Researcher: The site includes the serine of an Asp-Ser-Leu motif, where carrier domains typically receive their phosphopantetheine arm. Our target is a carrier domain-containing protein from Acidobacteriaceae, and the design is an 87-residue minibinder.

Target: MQIAINSTADIEALLIKLIKEGNPETPAEVVESKTVPFKDIKGFDSLSALEILTELEEETGIHVEDDIFYVDVKPKKFRSIQETASAIWATLQKGGKQHA

Starting binder: SYNFALDFFLLFDIYLYYRKYLPEEQRLEFRKEVVKKLREYFKERNLKLPPNPKDGEEQLLSEEERREVLEDIERIMMEVIEEVKNQ

Predicted starting complex, target first:
């Protein structure tokens, strides 16, 4: 069953679920809204980020930019899970790309 | 020894550069195959991507070793492009 996405909170919950599944050695309580995966989760690297986005897109049909986990400023800043979810939701609200 | 870790942003910059060689509809297949091949490559080389340049593990690479890894990453990107185009 496809996961319904009706808010930023839905995306956040899905990201938390997927990140927990991909990082089973990380205590579950570490993975929450304010968690910054690249800073707070040992072993979470750029490939982990791409894997999470692939799983999210496959479960929801939402198109997500490859670099959504950081802000492209100088110096580049990593997003928290909540910030990532907000960025994804904002893209979707602007008519974000979907499966063609 | 040279304490030089692969930069998270460098890998993303390389990835984004090569991604533009493919039309949007092949983007997901490119991502999936790149991740698969890079995971295999890093495992075979016993290398880790640091999550943050400052917080990276003490993965000591010489300047020559770093260059070789970057060249291999680019080679893998090019191989995946050709594979996706031929599928």
């Amino acid at each position: 069953m496809q996961i319904a996405i009706n808010s930023t909170a839905d995306i956040e919950a899905l990201l938390i679920k997927l990140i927990k599944e991909g990082n089973p050695e990380t205590p579950a309580e570490v993975v929450e809204s304010k968690t910054v995966p690249f800073k707070d989760i040992k072993g979470f690297d750029s490939l982990s980020a791409l894997e999470i986005l692939t799983e999210l897109e496959e479960e929801t049909g939402i198109h997500v930019e490859d670099d959504i986990f950081y802000v492209d400023v100088k110096p580049k800043k990593f997003r928290s899970i909540q910030e990532t979810a907000s960025a994804i939701w904002a893209t979707l609200q602007k008519g974000g790309k979907q499966h063609a | 020894s040279y304490n030089f870790a692969l930069d998270f942003f460098l890998l993303f910059d390389i990835y984004l550069y090569y991604r533009k060689y493919l039309p949007e509809e092949q983007r997901l297949e490119f991502r999936k195959e790149v991740v698969k091949k890079l995971r295999e490559y890093f495992k075979e080389r016993n290398l880790k991507l640091p999550p943050n340049p400052k917080d990276g593990e003490e993965q000591l690479l010489s300047e020559e070793e770093r260059r070789e890894v970057l060249e291999d990453i680019e080679r893998i990107m090019m191989e995946v492009i050709e594979e996706v185009k031929n599928q």

How do they meet?

Modeller: Every structure here is computed, and changes in binding come from a model's assessment of each interface, not from measurement. The binder's first helix lays aromatic side chains against target Phe38, Ser46, Leu50, Tyr70 and Phe78. Its second helix covers target Leu47 and offers arginines and a lysine to the surrounding acidic residues. This design is the initial baseline.

Researcher: What does the first trial, Phe12Ile/Arg31Glu, do?

Modeller: Predicted affinity decreases sharply. In the second helix, Arg31 forms salt bridges with target Glu57 and Asp66 and hydrogen bonds to the Val64 backbone. Glutamate trades these for a hydrogen bond to Thr54 and sits near Glu57, which probably repels it. In the first helix, Ile12 loses the phenylalanine's contact with target Ser46 and Tyr70. The pose shifts, and either mutation could contribute.

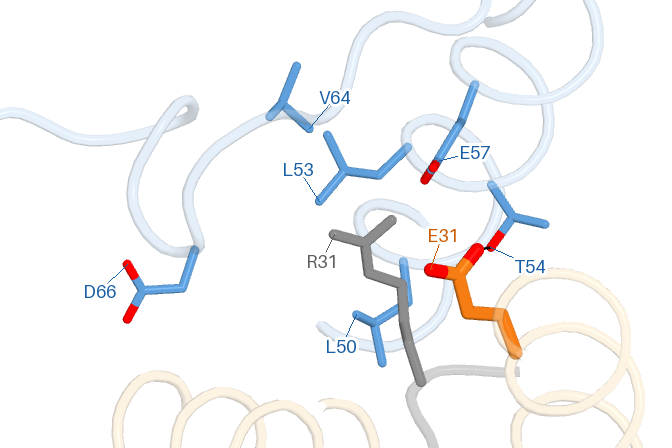
Arg31Glu near target Leu50, Thr54, Glu57 and Asp66, with the old side chain gray, the new one orange and target residues blue. The close-ups each come from a single predicted structure, whose polar contacts are dashed; the text goes by what most predictions agree on, which may be fewer bonds.

Researcher: And Arg19Glu/Glu24Asp?

Modeller: The calculation strongly disfavors it. Arg19, in the first helix, gives up its salt bridge to target Asp66, while the shorter Asp24, in the second, no longer hydrogen bonds to target His63. Binder Tyr15 also loses its hydrogen bond to Asp66, so that carboxylate seems to be left short of partners.

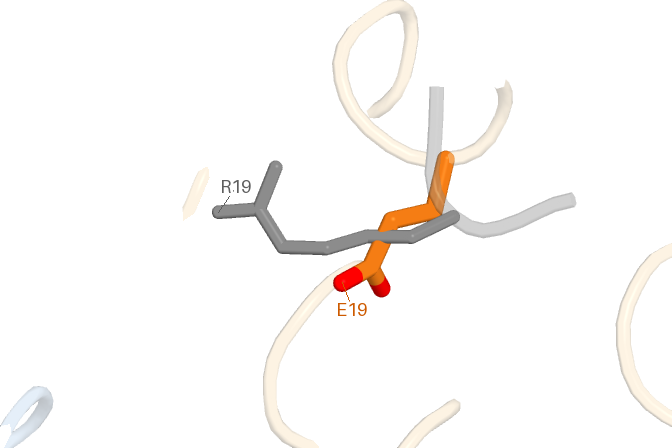
Arg19Glu, with the old binder laid onto the new pose and no target residue close enough to draw.

Researcher: How does Tyr15Met/Glu24Leu/Leu49Glu compare?

Modeller: It ranks lower than the baseline. Met15 still rests on target Leu50 but lacks a hydroxyl for Asp66, and Leu24 cannot hydrogen bond to target His63. In the binder's loop, Glu49 leaves target Leu47 and brings a negative charge beside Asp45. Each is a plausible cost.

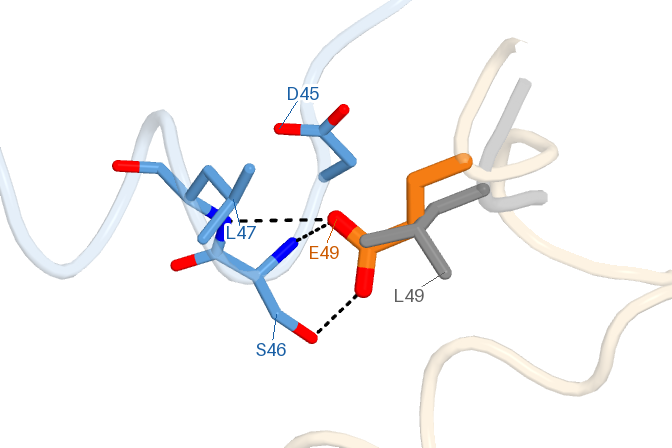
Leu49Glu beside target Asp45, Ser46 and Leu47.

Researcher: What about Phe8Arg/Phe12Leu/Leu49Phe?

Modeller: That is expected to reduce affinity. Phe8, in the first helix, lies among target Phe38, Ser46, Tyr70 and Phe78, whereas arginine makes only a backbone hydrogen bond to Ser46. Leu12 keeps target Tyr70 and meets Asp67, but leaves Ser46 and Leu50. Phe49 touches target Asp45 without reaching Leu47. Some packing appears elsewhere, apparently too little to compensate.

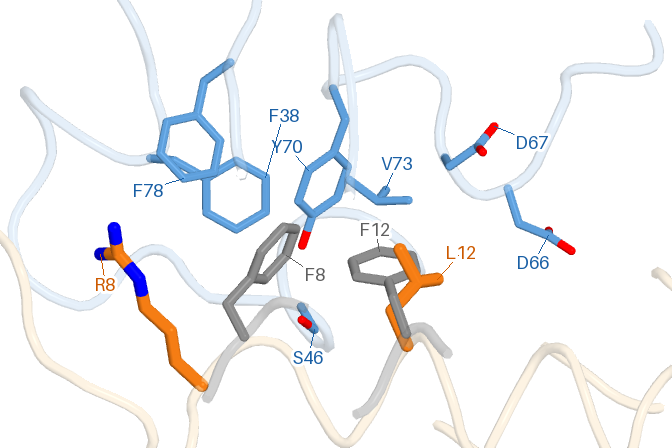
Phe8Arg and Phe12Leu among target Phe38, Ser46, Asp66, Asp67, Tyr70 and Phe78.

Researcher: How does Phe8Met/Arg27Tyr/Leu38Asn fare?

Modeller: It ranks far lower, and the model cannot place the binder reliably, so only the old contacts can guide us. Besides replacing the ring at position 8, it removes Arg27, which pairs with target Glu57 and His63, and makes the Leu38 side chain polar where it faces target Leu47. Which matters most is unclear.

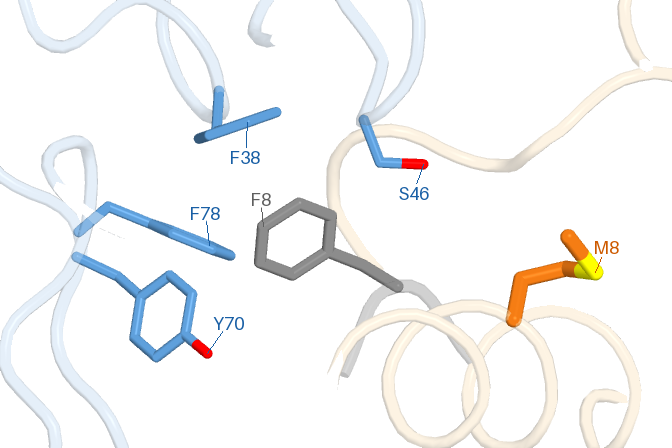
Phe8Met near target Phe38, Ser46, Tyr70 and Phe78, with the variant laid onto the earlier design's pose.

Researcher: What happens with Tyr15Gln/Lys32His?

Modeller: It is predicted to weaken binding. Tyrosine both covers target Leu50 and hydrogen bonds to Asp66, while glutamine only grazes Asp66. In the second helix, His32 stays against target Thr54, but a hydrogen bond replaces the lysine's salt bridge to Glu58. Both substitutes are polar, which suggests that reach and charge matter too.

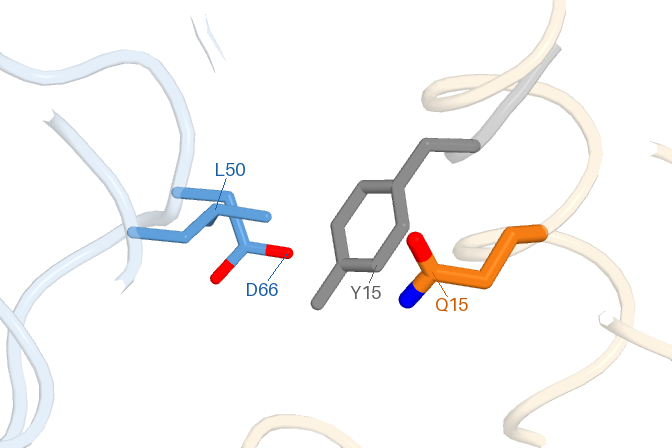
Tyr15Gln with target Leu50 and Asp66.

Researcher: And Arg39Leu/Leu49Thr?

Modeller: Predicted affinity decreases. Arg39, in the second helix, bridges target Asp45 and Glu51, hydrogen bonds to Ser48 and lies against Leu47. Leucine preserves only the nonpolar contact. Thr49 gains a hydrogen bond to target Asp45 but lets go of Leu47, and these losses probably outweigh the gains.

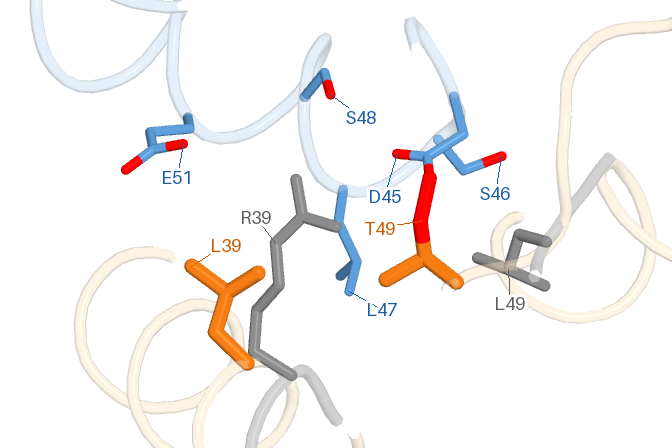
Arg39Leu and Leu49Thr around target Asp45, Leu47, Ser48 and Glu51.

Researcher: Where does Arg27Asp/Arg31Met/Phe42Glu land?

Modeller: Far below the baseline in the ranking. Asp27 still touches target His63 and Met31 rests on Leu50 and Thr54, but the arginines' salt bridges are gone. At position 42, a ring against target Leu47 becomes a carboxylate near Asp45. All three mutations make the second helix more negative, likely a poor match for this acidic surface.

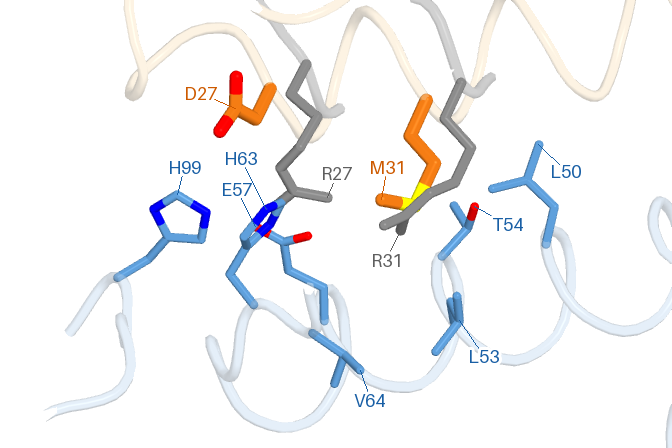
Arg27Asp and Arg31Met facing target Leu50, Thr54, Glu57, His63 and Val64.

Researcher: What does Phe8Ser/Phe9Ala do?

Modeller: It is predicted to strengthen binding and becomes the baseline. Both phenylalanines lie against target Tyr70 and Phe78, and those contacts disappear. Ser8 stays by target Phe38 and hydrogen bonds to the Ser46 backbone, while Ala9 retains target Lys76. Binder Leu11 now reaches target Leu47, and binder Phe12 reaches target Phe38. Less bulk may let the helix settle better, though the two mutations cannot be separated.

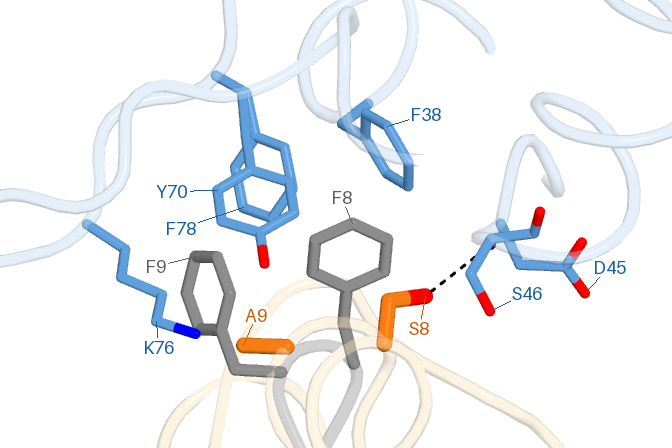
Phe8Ser and Phe9Ala near target Phe38, Ser46, Tyr70, Lys76 and Phe78.

Researcher: What about Ala5Val/Glu57Asp on that background?

Modeller: Predicted affinity is essentially unchanged, so the baseline stays. Binder position 5 is in a loop and binder position 57 is in the third helix. Neither engages the target consistently before or after, which fits the result.

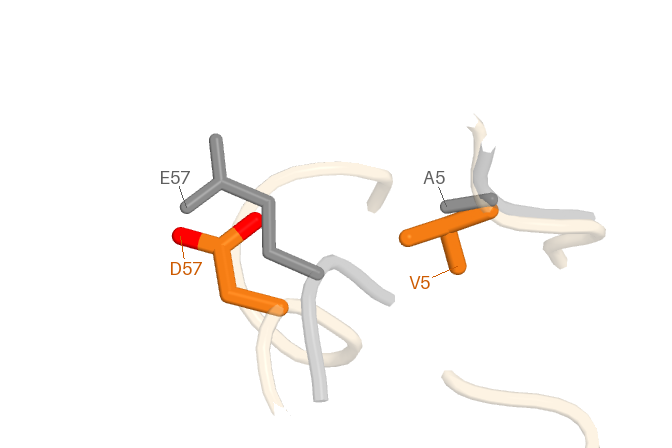
Ala5Val and Glu57Asp, with no target residue near enough to draw.

Researcher: And Arg31Glu/Arg39Asn?

Modeller: This is expected to reduce affinity greatly, and no dependable pose emerges. In the baseline, Arg31 pairs with target Glu57 and Asp66, and Arg39 with target Asp45 and Glu51. Reversing one charge and removing the other plausibly releases the second helix from both acidic patches.

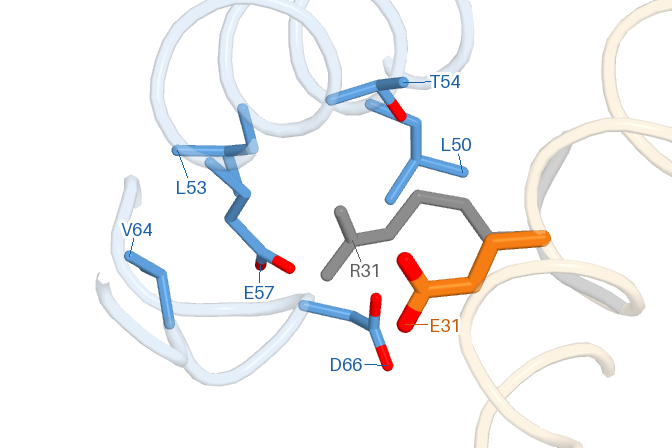
Arg31Glu near target Thr54, Glu57, Val64 and Asp66, with the variant laid onto the earlier design's pose.

Researcher: How does Asp13Ile/Leu16Val/Lys32Arg compare?

Modeller: The calculation disfavors it. In the first helix, Ile13 forfeits a salt bridge with target Lys76, and the shorter Val16 no longer reaches target Asp67. Arg32 keeps target Thr54 and Glu58 and adds a salt bridge to Glu55. However, the pose shifts and binder Phe12 leaves target Phe38, Ser46 and Leu50, so the first helix may lose more than the second gains.

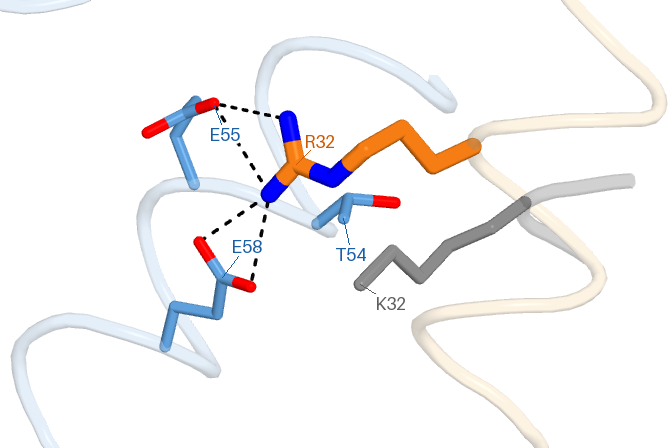
Lys32Arg with target Thr54, Glu55 and Glu58.

Researcher: What is the outcome for Ala9Asp/Leu38Lys?

Modeller: It ranks lower. Asp9 touches target Lys76 as alanine does, without forming a salt bridge, and Lys38 still lies against target Leu47. Those contacts alone do not explain the drop. The pose does move, taking binder Leu11 off Leu47, perhaps because a charge is awkward beside that nonpolar side chain.

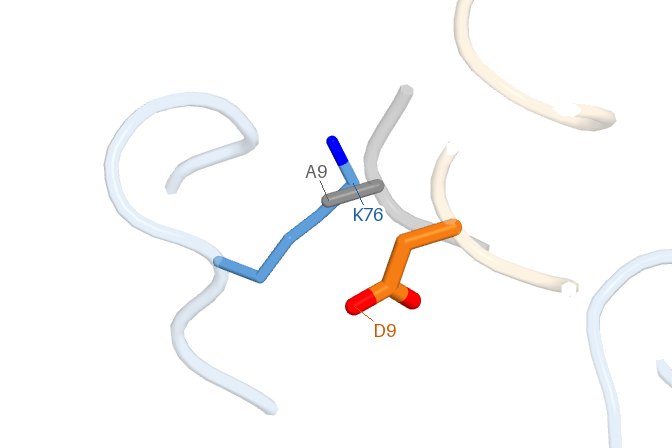
Ala9Asp beside target Lys76.

Researcher: And Arg19Asp/Glu24Asp/Leu38Phe?

Modeller: Predicted affinity decreases steeply. In this baseline Arg19 bridges target Glu65 and Asp66, whereas aspartate puts like charge beside Asp66. Asp24 again misses target His63, and binder Tyr15 again loses its hydrogen bond. Phe38 on the binder keeps the leucine's contact with target Leu47, so the acidic substitutions are the likelier cause, although they always appear together.

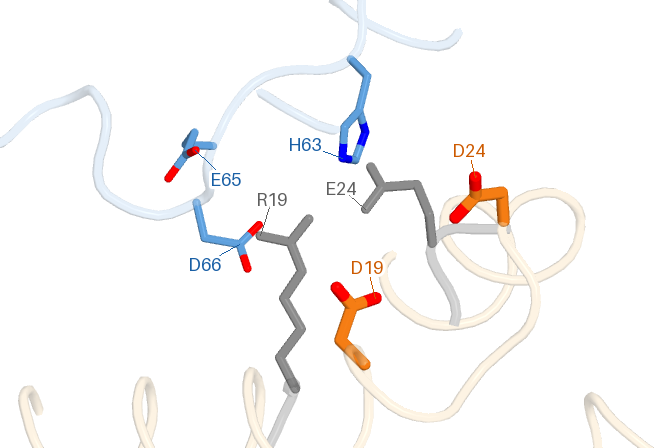
Arg19Asp and Glu24Asp near target His63, Glu65 and Asp66.

Researcher: What does Tyr15His/Phe42Val do?

Modeller: It is predicted to weaken binding. His15 leaves target Leu50 and merely brushes Asp66, and the small Val42 hardly reaches target Leu47. The binder shifts, with its Asp7 gaining hydrogen bonds to target Ser46 and Tyr70 while Ser8 loses its own to Ser46. Both replacements may be too short to fill their places.

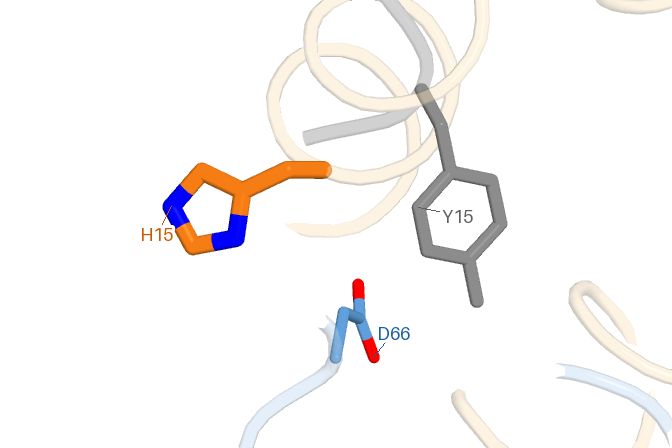
Tyr15His beside target Asp66.

Researcher: How does Arg27Ala/Pro51Val/Glu82Arg fare?

Modeller: The calculation favors it, making it the new baseline. Arg27 has no lasting target contact in the Ser8/Ala9 background, so alanine, which skims target His63, gives up little. In the loop, Pro51 touches target Phe38, while valine rests on Asp45. Binder Ser8 gains further hydrogen bonding to target Ser46. Arg82, in the fourth helix, stays clear of the target, as the glutamate does. A loop adjustment or a more positive overall charge might help, but no mutation is isolated.

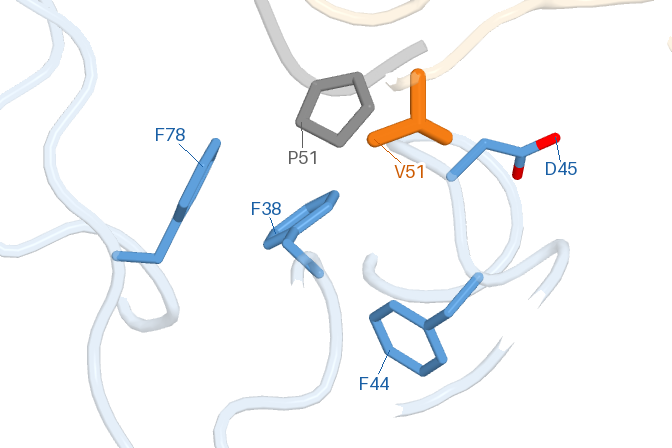
Pro51Val near target Phe38, Phe44, Asp45 and Phe78.

Researcher: Which design ranks highest overall?

Modeller: The one carrying Phe8Ser/Phe9Ala/Arg27Ala/Pro51Val/Glu82Arg. It ranks above the start, and its interface is predicted with confidence.

Final binder: SYNFALDSALLFDIYLYYRKYLPEEQALEFRKEVVKKLREYFKERNLKLPVNPKDGEEQLLSEEERREVLEDIERIMMEVIREVKNQ

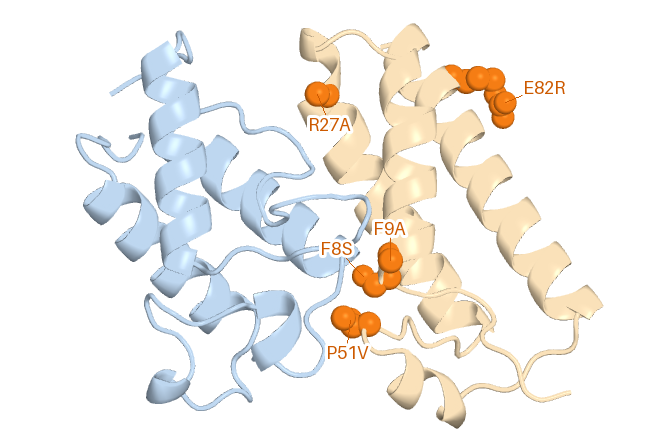
The final complex, with the target pale blue, the binder pale orange and side chains that differ from the start as orange spheres.

Researcher: So what does this target want from a binder?

Modeller: The predictions favor positive charges facing its acidic patches and nonpolar cover over its leucines, with the caution that every trial combines mutations. On the second helix, they favor Arg31 for target Glu57 and Asp66, Arg39 for Asp45 and Glu51, Lys32 for Glu58, and a full-length glutamate at 24 for His63. Binder Leu11, Leu38, Phe42 and Leu49 surround target Leu47, and Val35 covers Leu50.

On the first helix, they favor small residues at 8 and 9, with Ser8 hydrogen bonding to target Ser46. Binder Phe12 supplies a ring against target Tyr70, Tyr15 spans Leu50 and Asp66, and Asp13 pairs with Lys76.

They disfavor variants that trim Phe12 or Tyr15, strip the charge from Arg31 or Arg39, or put acids at binder positions 31, 42 or 49. The same goes for acids at 19, even though Arg19 has no steady contact in the final model. Around the target's carboxylates, added negative charge is the main thing to avoid.